Side-chain swaps in a nanobody against an Asp23/Gls24 family stress protein

The target was an Asp23/Gls24 family envelope stress response protein from Actinomycetes, possibly a single domain of it.

Target sequence: MSTPDAVAIERAVRAVPGVGAMHAGPHGTASSFTADGRIWGVRIAPDAIDIHVTSYPGLDLQALGKAVRAAVLAVAGDYAGKVRVHIEDLVEPDDLASDAGQPSPGRTS

Starting nanobody, numbered sequentially rather than by an antibody scheme: QVQLVESGGALVQPGGSLRLSCAASGFWFDITVVRWYRQAPGKEREWVAGMSLGVPITSYEDSVKGRFTISRDDARNTVYLQMNSLKPEDTAVYYCNVLGDEQYWGQGTQVTVSS

Backbone model:
């Protein structure tokens, strides 16, 4: 059994239409550490993978959450835990373009 | 209810190729992932490959990367596993798995790689 790859998970999540950006979670602590650095918005534990993202406005958030969950499961291998999707904020695409980069830690929710 | 039927398993020599099919009857659920698993005798079932159907994201277990390719035919509700450069350690029963709101398993197809 291979350990889930946080880089692959982040890439898969960002590919889902309607996902704005990765989010550091309500306490700024949602991340994974990899050889290439910290991956925000992805926390991997034996019992759950927690994904934290922003969403574009006007979307069916249940459908978006299911799509993100499916994307994670497609790349998570034999992972047996739960996949939980947290949509932390709604952001306009123009706001994301001006703030391109990793999400800020320590965001209040 | 979704029914899954795997086919294409056979006896092949090392280095050979097979294409497995997983055909679904019934309704595909909204947002689903299709996965291939395998189980060799006396071993636990292990994940081989996965593909999300909404966003076509694929991934593979390390030992099959570059040799196996998962693909789909949306018109026929069918997913394929192309297996190239087969090795004796690929010998197993191969299972198709569909996960949406509920999880479904096929009955499996036997792949045997032996000289």
């Amino acid at each position: 059994m291979s350990t889930p790859d946080a880089v692959a998970i982040e890439r898969a999540v960002r590919a889902v239409p309607g996902v704005g950006a990765m989010h550091a979670g309500p306490h700024g602590t949602a991340s994974s550490f990899t050889a290439d650095g910290r991956i925000w918005g992805v926390r991997i534990a034996p019992d759950a993978i927690d994904i934290h993202v922003t969403s574009y406005p006007g979307l069916d958030l249940q459908a978006l959450g299911k799509a993100v969950r499916a994307a994670v499961l497609a790349v998570a291998g034999d992972y047996a835990g739960k996949v939980r999707v947290h949509i932390e904020d709604l952001v306009e695409p123009d706001d994301l373009a001006s703030d391109a980069g990793q999400p800020s830690p320590g965001r209040t929710s | 209810q979704v029914q899954l039927v795997e086919s294409g398993g056979a006896l092949v020599q090392p280095g050979g190729s097979l294409r497995l099919s997983c055909a679904a009857s019934g309704f595909w659920f909204d947002i689903t992932v299709v996965r291939w698993y395998r189980q060799a005798p006396g071993k636990e079932r292990e994940w081989v490959a996965g593909m999300s159907l909404g966003v076509p994201i694929t991934s593979y277990e390390d030992s099959v990367k570059g040799r196996f390719t998962i693909s789909r035919d949306d018109a026929r509700n069918t997913v394929y596993l192309q297996m190239n450069s087969l090795k004796p350690e690929d010998t197993a029963v191969y299972y198709c798995n569909v996960l949406g709101d509920e999880q479904y398993w096929g009955q499996g197809t036997q792949v045997t790689v032996s000289s």

All structures and changes in binding below were computed, not measured.

Mutant 1. The binder took two swaps, valine 33 to methionine in CDR1 and serine 59 to leucine in CDR2. Val33 had rested on target Leu73, while Ser59 had hydrogen-bonded to the backbone of target Ala74 and touched Val75. With both swaps, predicted affinity fell sharply. No reliable pose emerged. Leucine cannot replace the serine's hydrogen bond, a plausible cost, though methionine may have contributed.

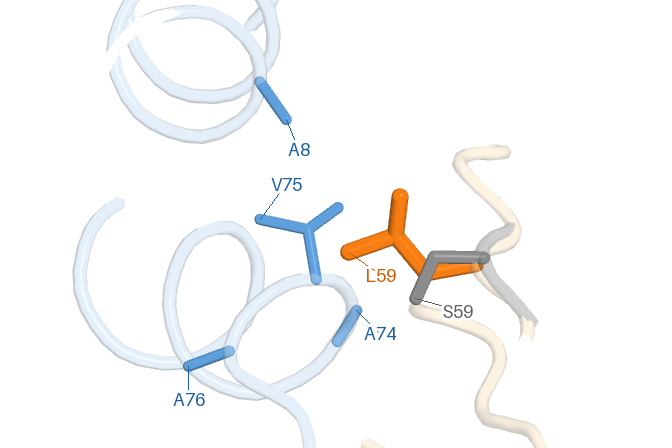
Serine 59 to leucine, overlaid on the parent's pose near target Ala74 and Val75, with the old side chain gray, the new one orange and target residues blue. The close-ups each come from a single predicted structure, whose polar contacts are dashed; a bond that most other predictions lack is treated as absent in the text.

Mutant 2. Serine 59 to leucine was paired with glycine 50 to valine, also in CDR2, where the binder had only grazed target Ala74. Predicted binding afterward was far weaker than the parent's. The model could not place the binder with confidence. Valine may have crowded Ala74, but the missing serine hydroxyl was an equally good suspect.

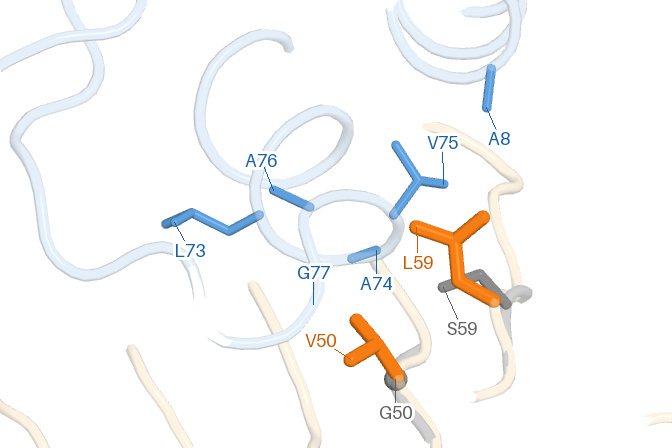
Serine 59 to leucine and glycine 50 to valine, overlaid on the parent's pose beside target Leu73, Ala74 and Val75.

Mutant 3. Serine 59 to proline changed only the binder residue that met target Ala74 and Val75. The binder ended up with much worse predicted binding and no dependable pose. This isolated position 59 as sensitive, although proline both removes the hydroxyl and can distort a strand.

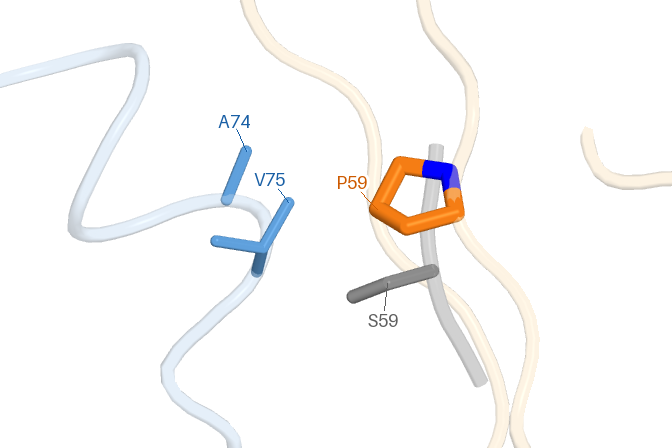
Serine 59 to proline, with target Ala74 and Val75.

Mutant 4. This binder combined serine 52 to tyrosine in CDR2 with aspartate 101 to tyrosine in CDR3. Ser52 had sat against target Ala70, and Asp101 had made no lasting contact. Modelled binding was far weaker than the parent's, with no convincing complex. A large ring may not have fitted against the helix at Ala70, but the two swaps were not separated.

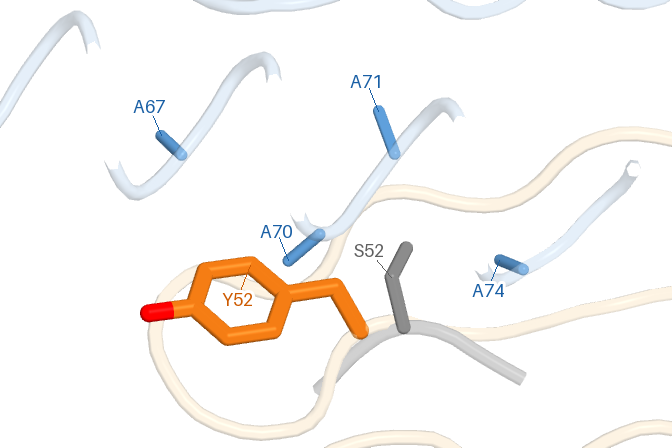
Serine 52 to tyrosine, near target Ala67, Ala70, Ala71 and Ala74.

Mutant 5. Serine 52 to alanine, at the contact with target Ala70, came with glycine 54 to leucine, at a CDR2 position with no steady partner. Predicted binding was judged better, and this became the parent. Ala52 stayed on Ala70, and Leu54 lay across target Lys66, Ala67 and Ala70. Elsewhere, binder Arg35 gained a hydrogen bond to the backbone of target Tyr79, binder Tyr37 gained one to Asp78, and binder Val55 reached Ala71. Extra nonpolar cover probably suited this alanine-rich helix, though the credit belonged to the pair.

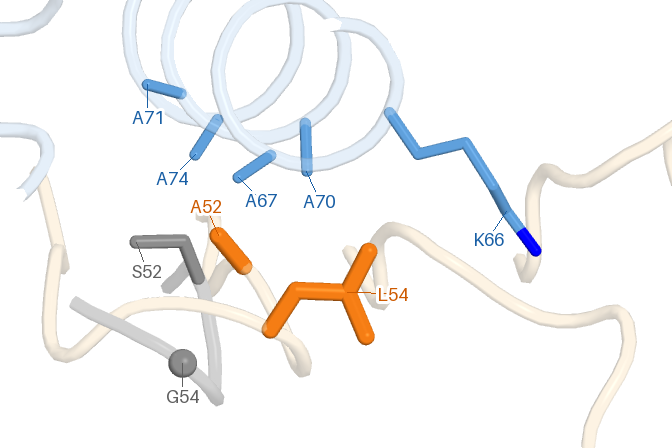
Serine 52 to alanine and glycine 54 to leucine, along target Lys66, Ala67 and Ala70.

Mutant 6. Valine 33 to leucine enlarged a binder residue that by now touched target Ala70 and Leu73. It was a neutral change for predicted binding, and the parent was retained. Leu33 met Leu73 and Ala74, but the new Arg35 and Tyr37 hydrogen bonds disappeared, as did the contact between Ala52 and Ala70. The position apparently tolerated leucine without benefiting from it.

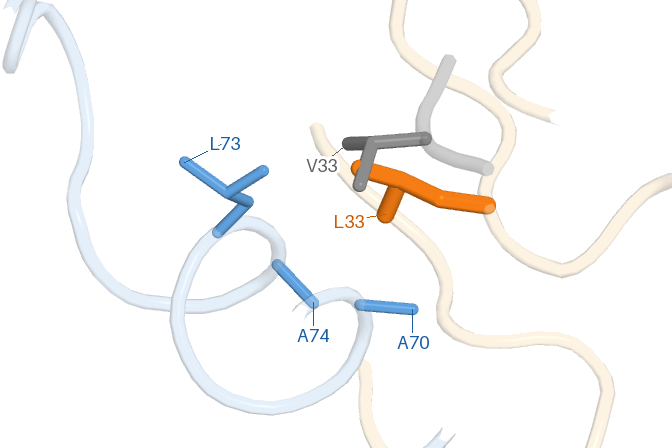
Valine 33 to leucine, with target Ala70, Leu73 and Ala74.

Mutant 7. The swaps were threonine 32 to leucine in CDR1 and isoleucine 57 to valine in CDR2. Binder Thr32 had just brushed target Arg69 and Ala70, and Ile57 had contacted Ala12 and Ala71. Predicted affinity rose, and both swaps were carried forward. Leu32 packed against Arg69, Ala70 and Leu73, while Val57 kept only Ala71. Binder Asp101 formed a salt bridge with Arg69 and binder Leu99 reached Ala80, although Val33 let go of Ala70. Leucine's longer nonpolar reach was a plausible explanation, but neither swap was tested alone.

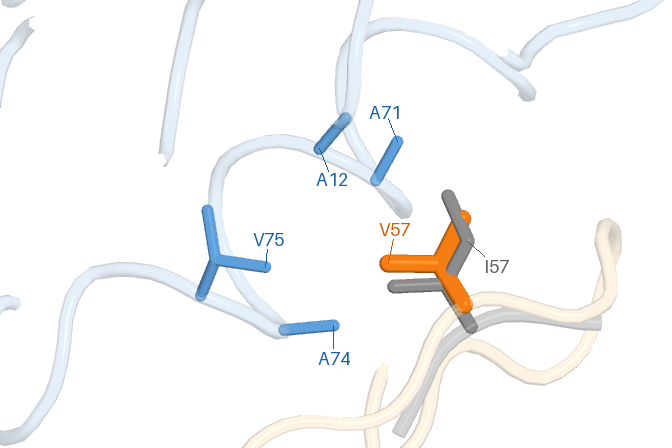
Isoleucine 57 to valine, near target Ala12 and Ala71.

Mutant 8. Leucine 54 to tyrosine replaced the binder side chain covering target Lys66, Ala67 and Ala70. Computed binding after the swap was stronger, making this the new parent. Tyr54 touched Lys66 and Ala67 but not Ala70, and binder Leu32 picked up Lys66. A flat ring can lie well against the hydrocarbon stem of a lysine, which may have outweighed the lost contact.

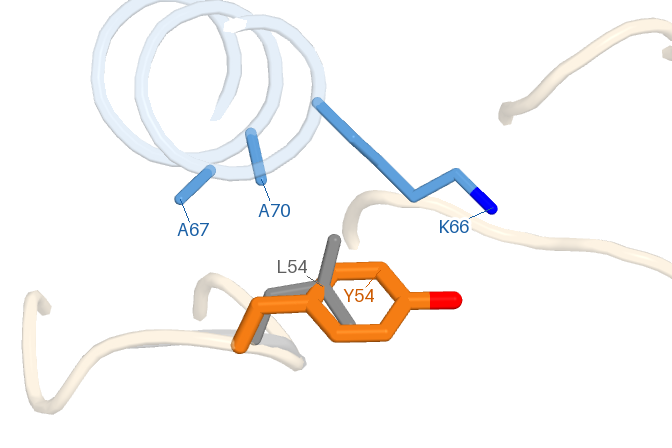
Leucine 54 to tyrosine, with target Lys66, Ala67 and Ala70.

Mutant 9. Alanine 52 to leucine added bulk where the binder met target Ala70. The binder came out much worse in the prediction, without a trustworthy pose. Since both residues are nonpolar, size was the likely problem, as with the tyrosine in mutant 4.

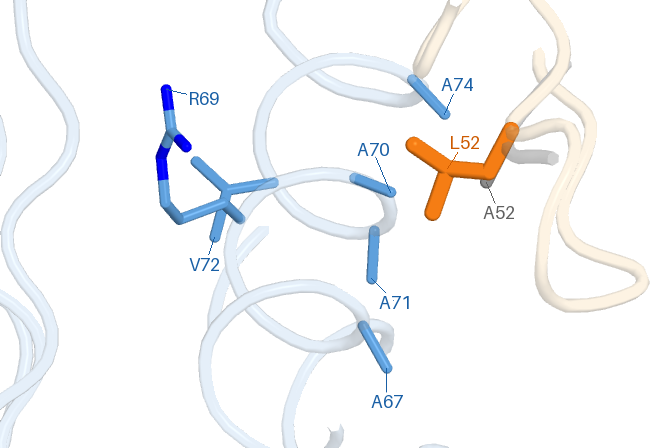
Alanine 52 to leucine, overlaid on the parent's pose near target Ala67, Ala70 and Ala71.

Mutant 10. Tyrosine 54 to asparagine was combined with valine 55 to threonine. Binder Tyr54 had covered target Lys66 and Ala67, and Val55 had touched Val16 and Ala71. Modelled binding was far below the parent's. Asn54 scarcely reached Ala67, while Thr55 kept both partners. Binder Leu32 lost Lys66 and Leu73, and Arg35 lost its hydrogen bond to the Leu73 backbone, although Val33 regained Ala70 and Val57 regained Ala12. Both swaps put polar groups on a largely nonpolar surface, so either could have hurt.

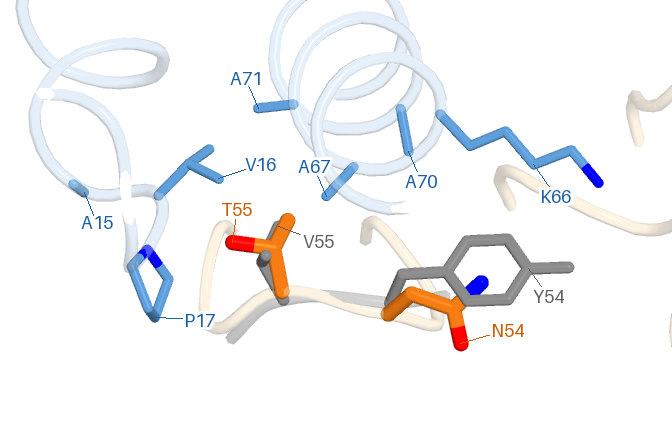
Tyrosine 54 to asparagine and valine 55 to threonine, with target Val16, Lys66, Ala67 and Ala71.

Mutant 11. Two CDR1 swaps went in, valine 33 to threonine and arginine 35 to tyrosine. Binder Val33 had rested on target Leu73 and Ala74. Arg35 had hydrogen-bonded to the backbone of Leu73, Gly77 and Tyr79 and leaned on Asp78. Predicted binding was rated far worse than the parent's. The binder adopted a different pose, with Tyr35 on target Ala15, Val16 and Pro17, and Thr33 only skimming Pro17 and Ala67. Arginine can donate to several backbone carbonyls at once and tyrosine cannot, so an anchor was probably lost, though threonine's share was unknown.

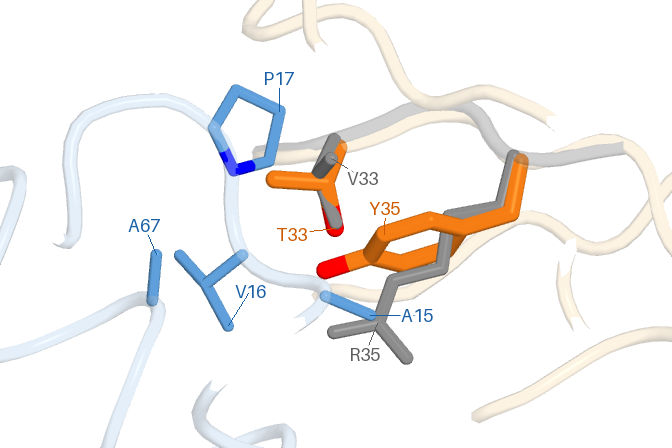
Arginine 35 to tyrosine and valine 33 to threonine, with the parent overlaid on the new pose near target Ala15, Val16, Pro17 and Ala67.

Mutant 12. Arginine 35 to isoleucine came with tyrosine 54 to glutamine, changing the binder residues that held the target's Leu73 to Tyr79 stretch and its Lys66 and Ala67. Together they were a large setback for predicted binding, and no credible pose was found. Isoleucine offers no side-chain hydrogen bonds and glutamine no ring, and either loss may have been responsible.

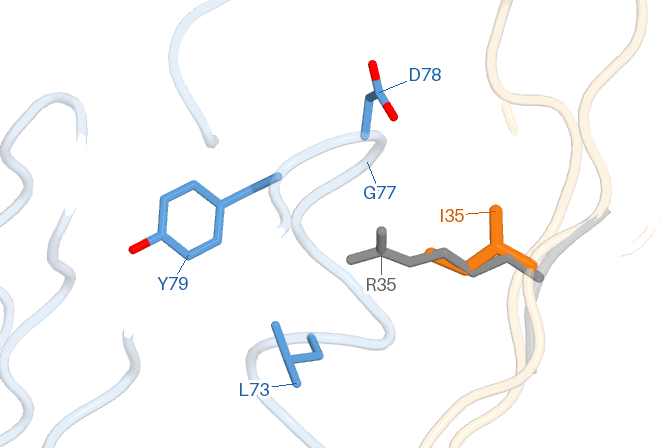
Arginine 35 to isoleucine, overlaid on the parent's pose at target Leu73, Gly77, Asp78 and Tyr79.

Mutant 13. Glycine 50 to glutamate put a charged side chain where the binder had lightly touched target Ala74. Predicted affinity fell, so the parent stayed. The pose changed, bringing Glu50 against target Pro17. The original arrangement probably had little room for a side chain here, which would also fit the valine in mutant 2.

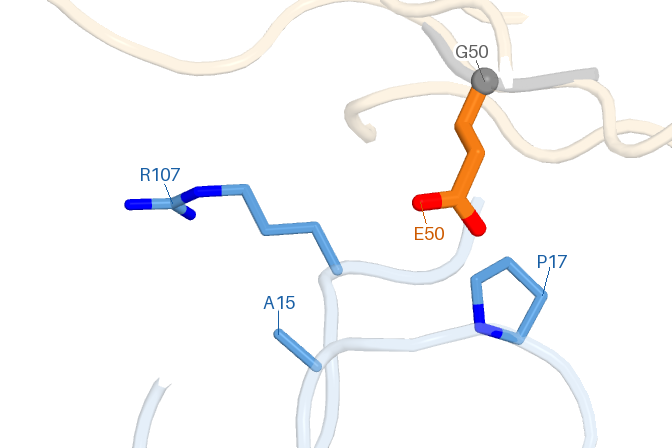
Glycine 50 to glutamate, with the parent overlaid on the new pose near target Ala15, Pro17 and Arg107.

Mutant 14. The swaps were tyrosine 54 to threonine, opposite target Lys66 and Ala67, and serine 59 to valine, opposite Ala74 and Val75. Computed binding was much weaker, and the binder's placement was uncertain. Like leucine and proline, valine lacks the hydroxyl that bonded to Ala74, but the smaller residue at 54 may also have mattered.

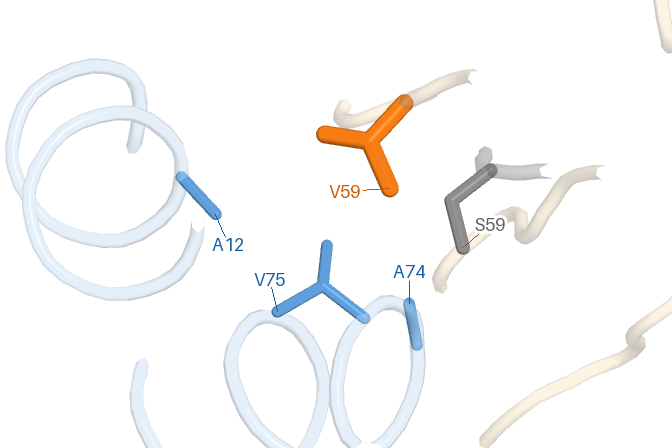
Serine 59 to valine, with target Ala12, Ala74 and Val75.

Mutant 15. Alanine 52 to tyrosine, at the binder's contact with target Ala70, was made alone. The binder ended up far worse in predicted binding, with no reliable pose. Tyrosine here was therefore damaging even without the Asp101 swap of mutant 4, probably because the gap was too tight.

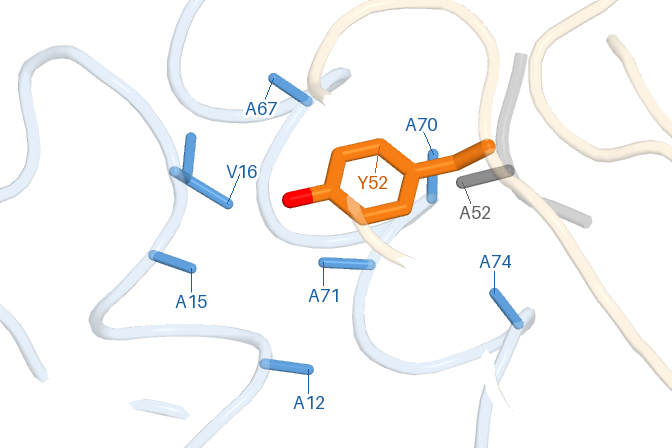
Alanine 52 to tyrosine, among target Ala67, Ala70, Ala71 and Ala74.

Mutant 16. Methionine 51 to leucine altered a binder CDR2 residue that only grazed target Ala74. Modelled binding was on par with the parent's, and the swap was not kept. Leu51 made the same faint contact, suggesting that this side chain did little at the interface.

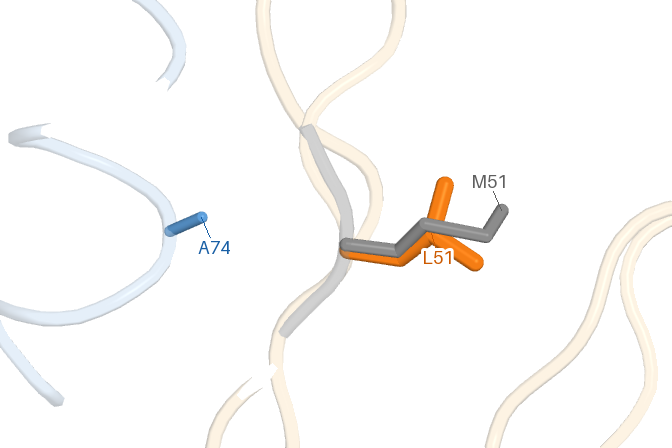
Methionine 51 to leucine, beside target Ala74.

The best design overall was mutant 8, which differed from the start by Leu32, Ala52, Tyr54 and Val57. Its predicted binding was far better than the starting nanobody's, though the modelled interface carried only moderate confidence.

Final sequence: QVQLVESGGALVQPGGSLRLSCAASGFWFDILVVRWYRQAPGKEREWVAGMALYVPVTSYEDSVKGRFTISRDDARNTVYLQMNSLKPEDTAVYYCNVLGDEQYWGQGTQVTVSS

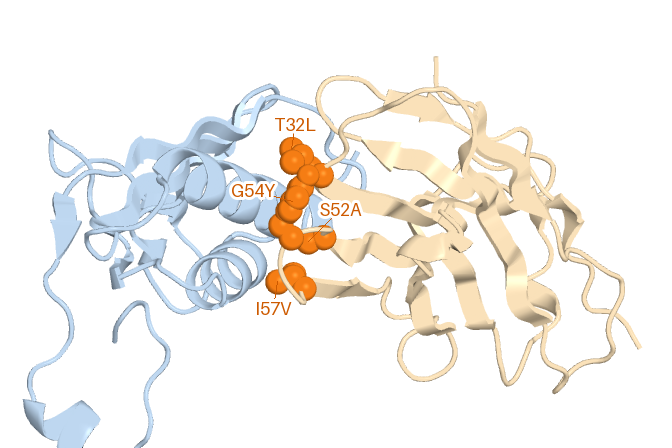
The final complex, with the target pale blue, the binder pale orange and side chains that differ from the start as orange spheres.

The predictions favored nonpolar cover along the target helix from Lys66 to Val75. In the binder, that meant leucine at 32, valine or leucine at 33 and a large side chain at 54, where tyrosine beat leucine. Val55, Val57 and Leu99 filled out the surface. Where the binder came close to Ala70 and Ala74, small residues were preferred: alanine or serine at 52 and glycine at 50.

The favored polar contacts lay at the end of that helix and in the following loop. Binder Ser59 and Arg35 bonded to the target backbone, while framework Tyr37 bonded to Asp78 and Trp47 rested on Gly77 and Asp78. The predictions argued against bulk at 50 or 52, replacing Ser59 or Arg35, and putting smaller polar residues at 54, although the evidence for 35 and 54, and much of it for 59, came from paired swaps.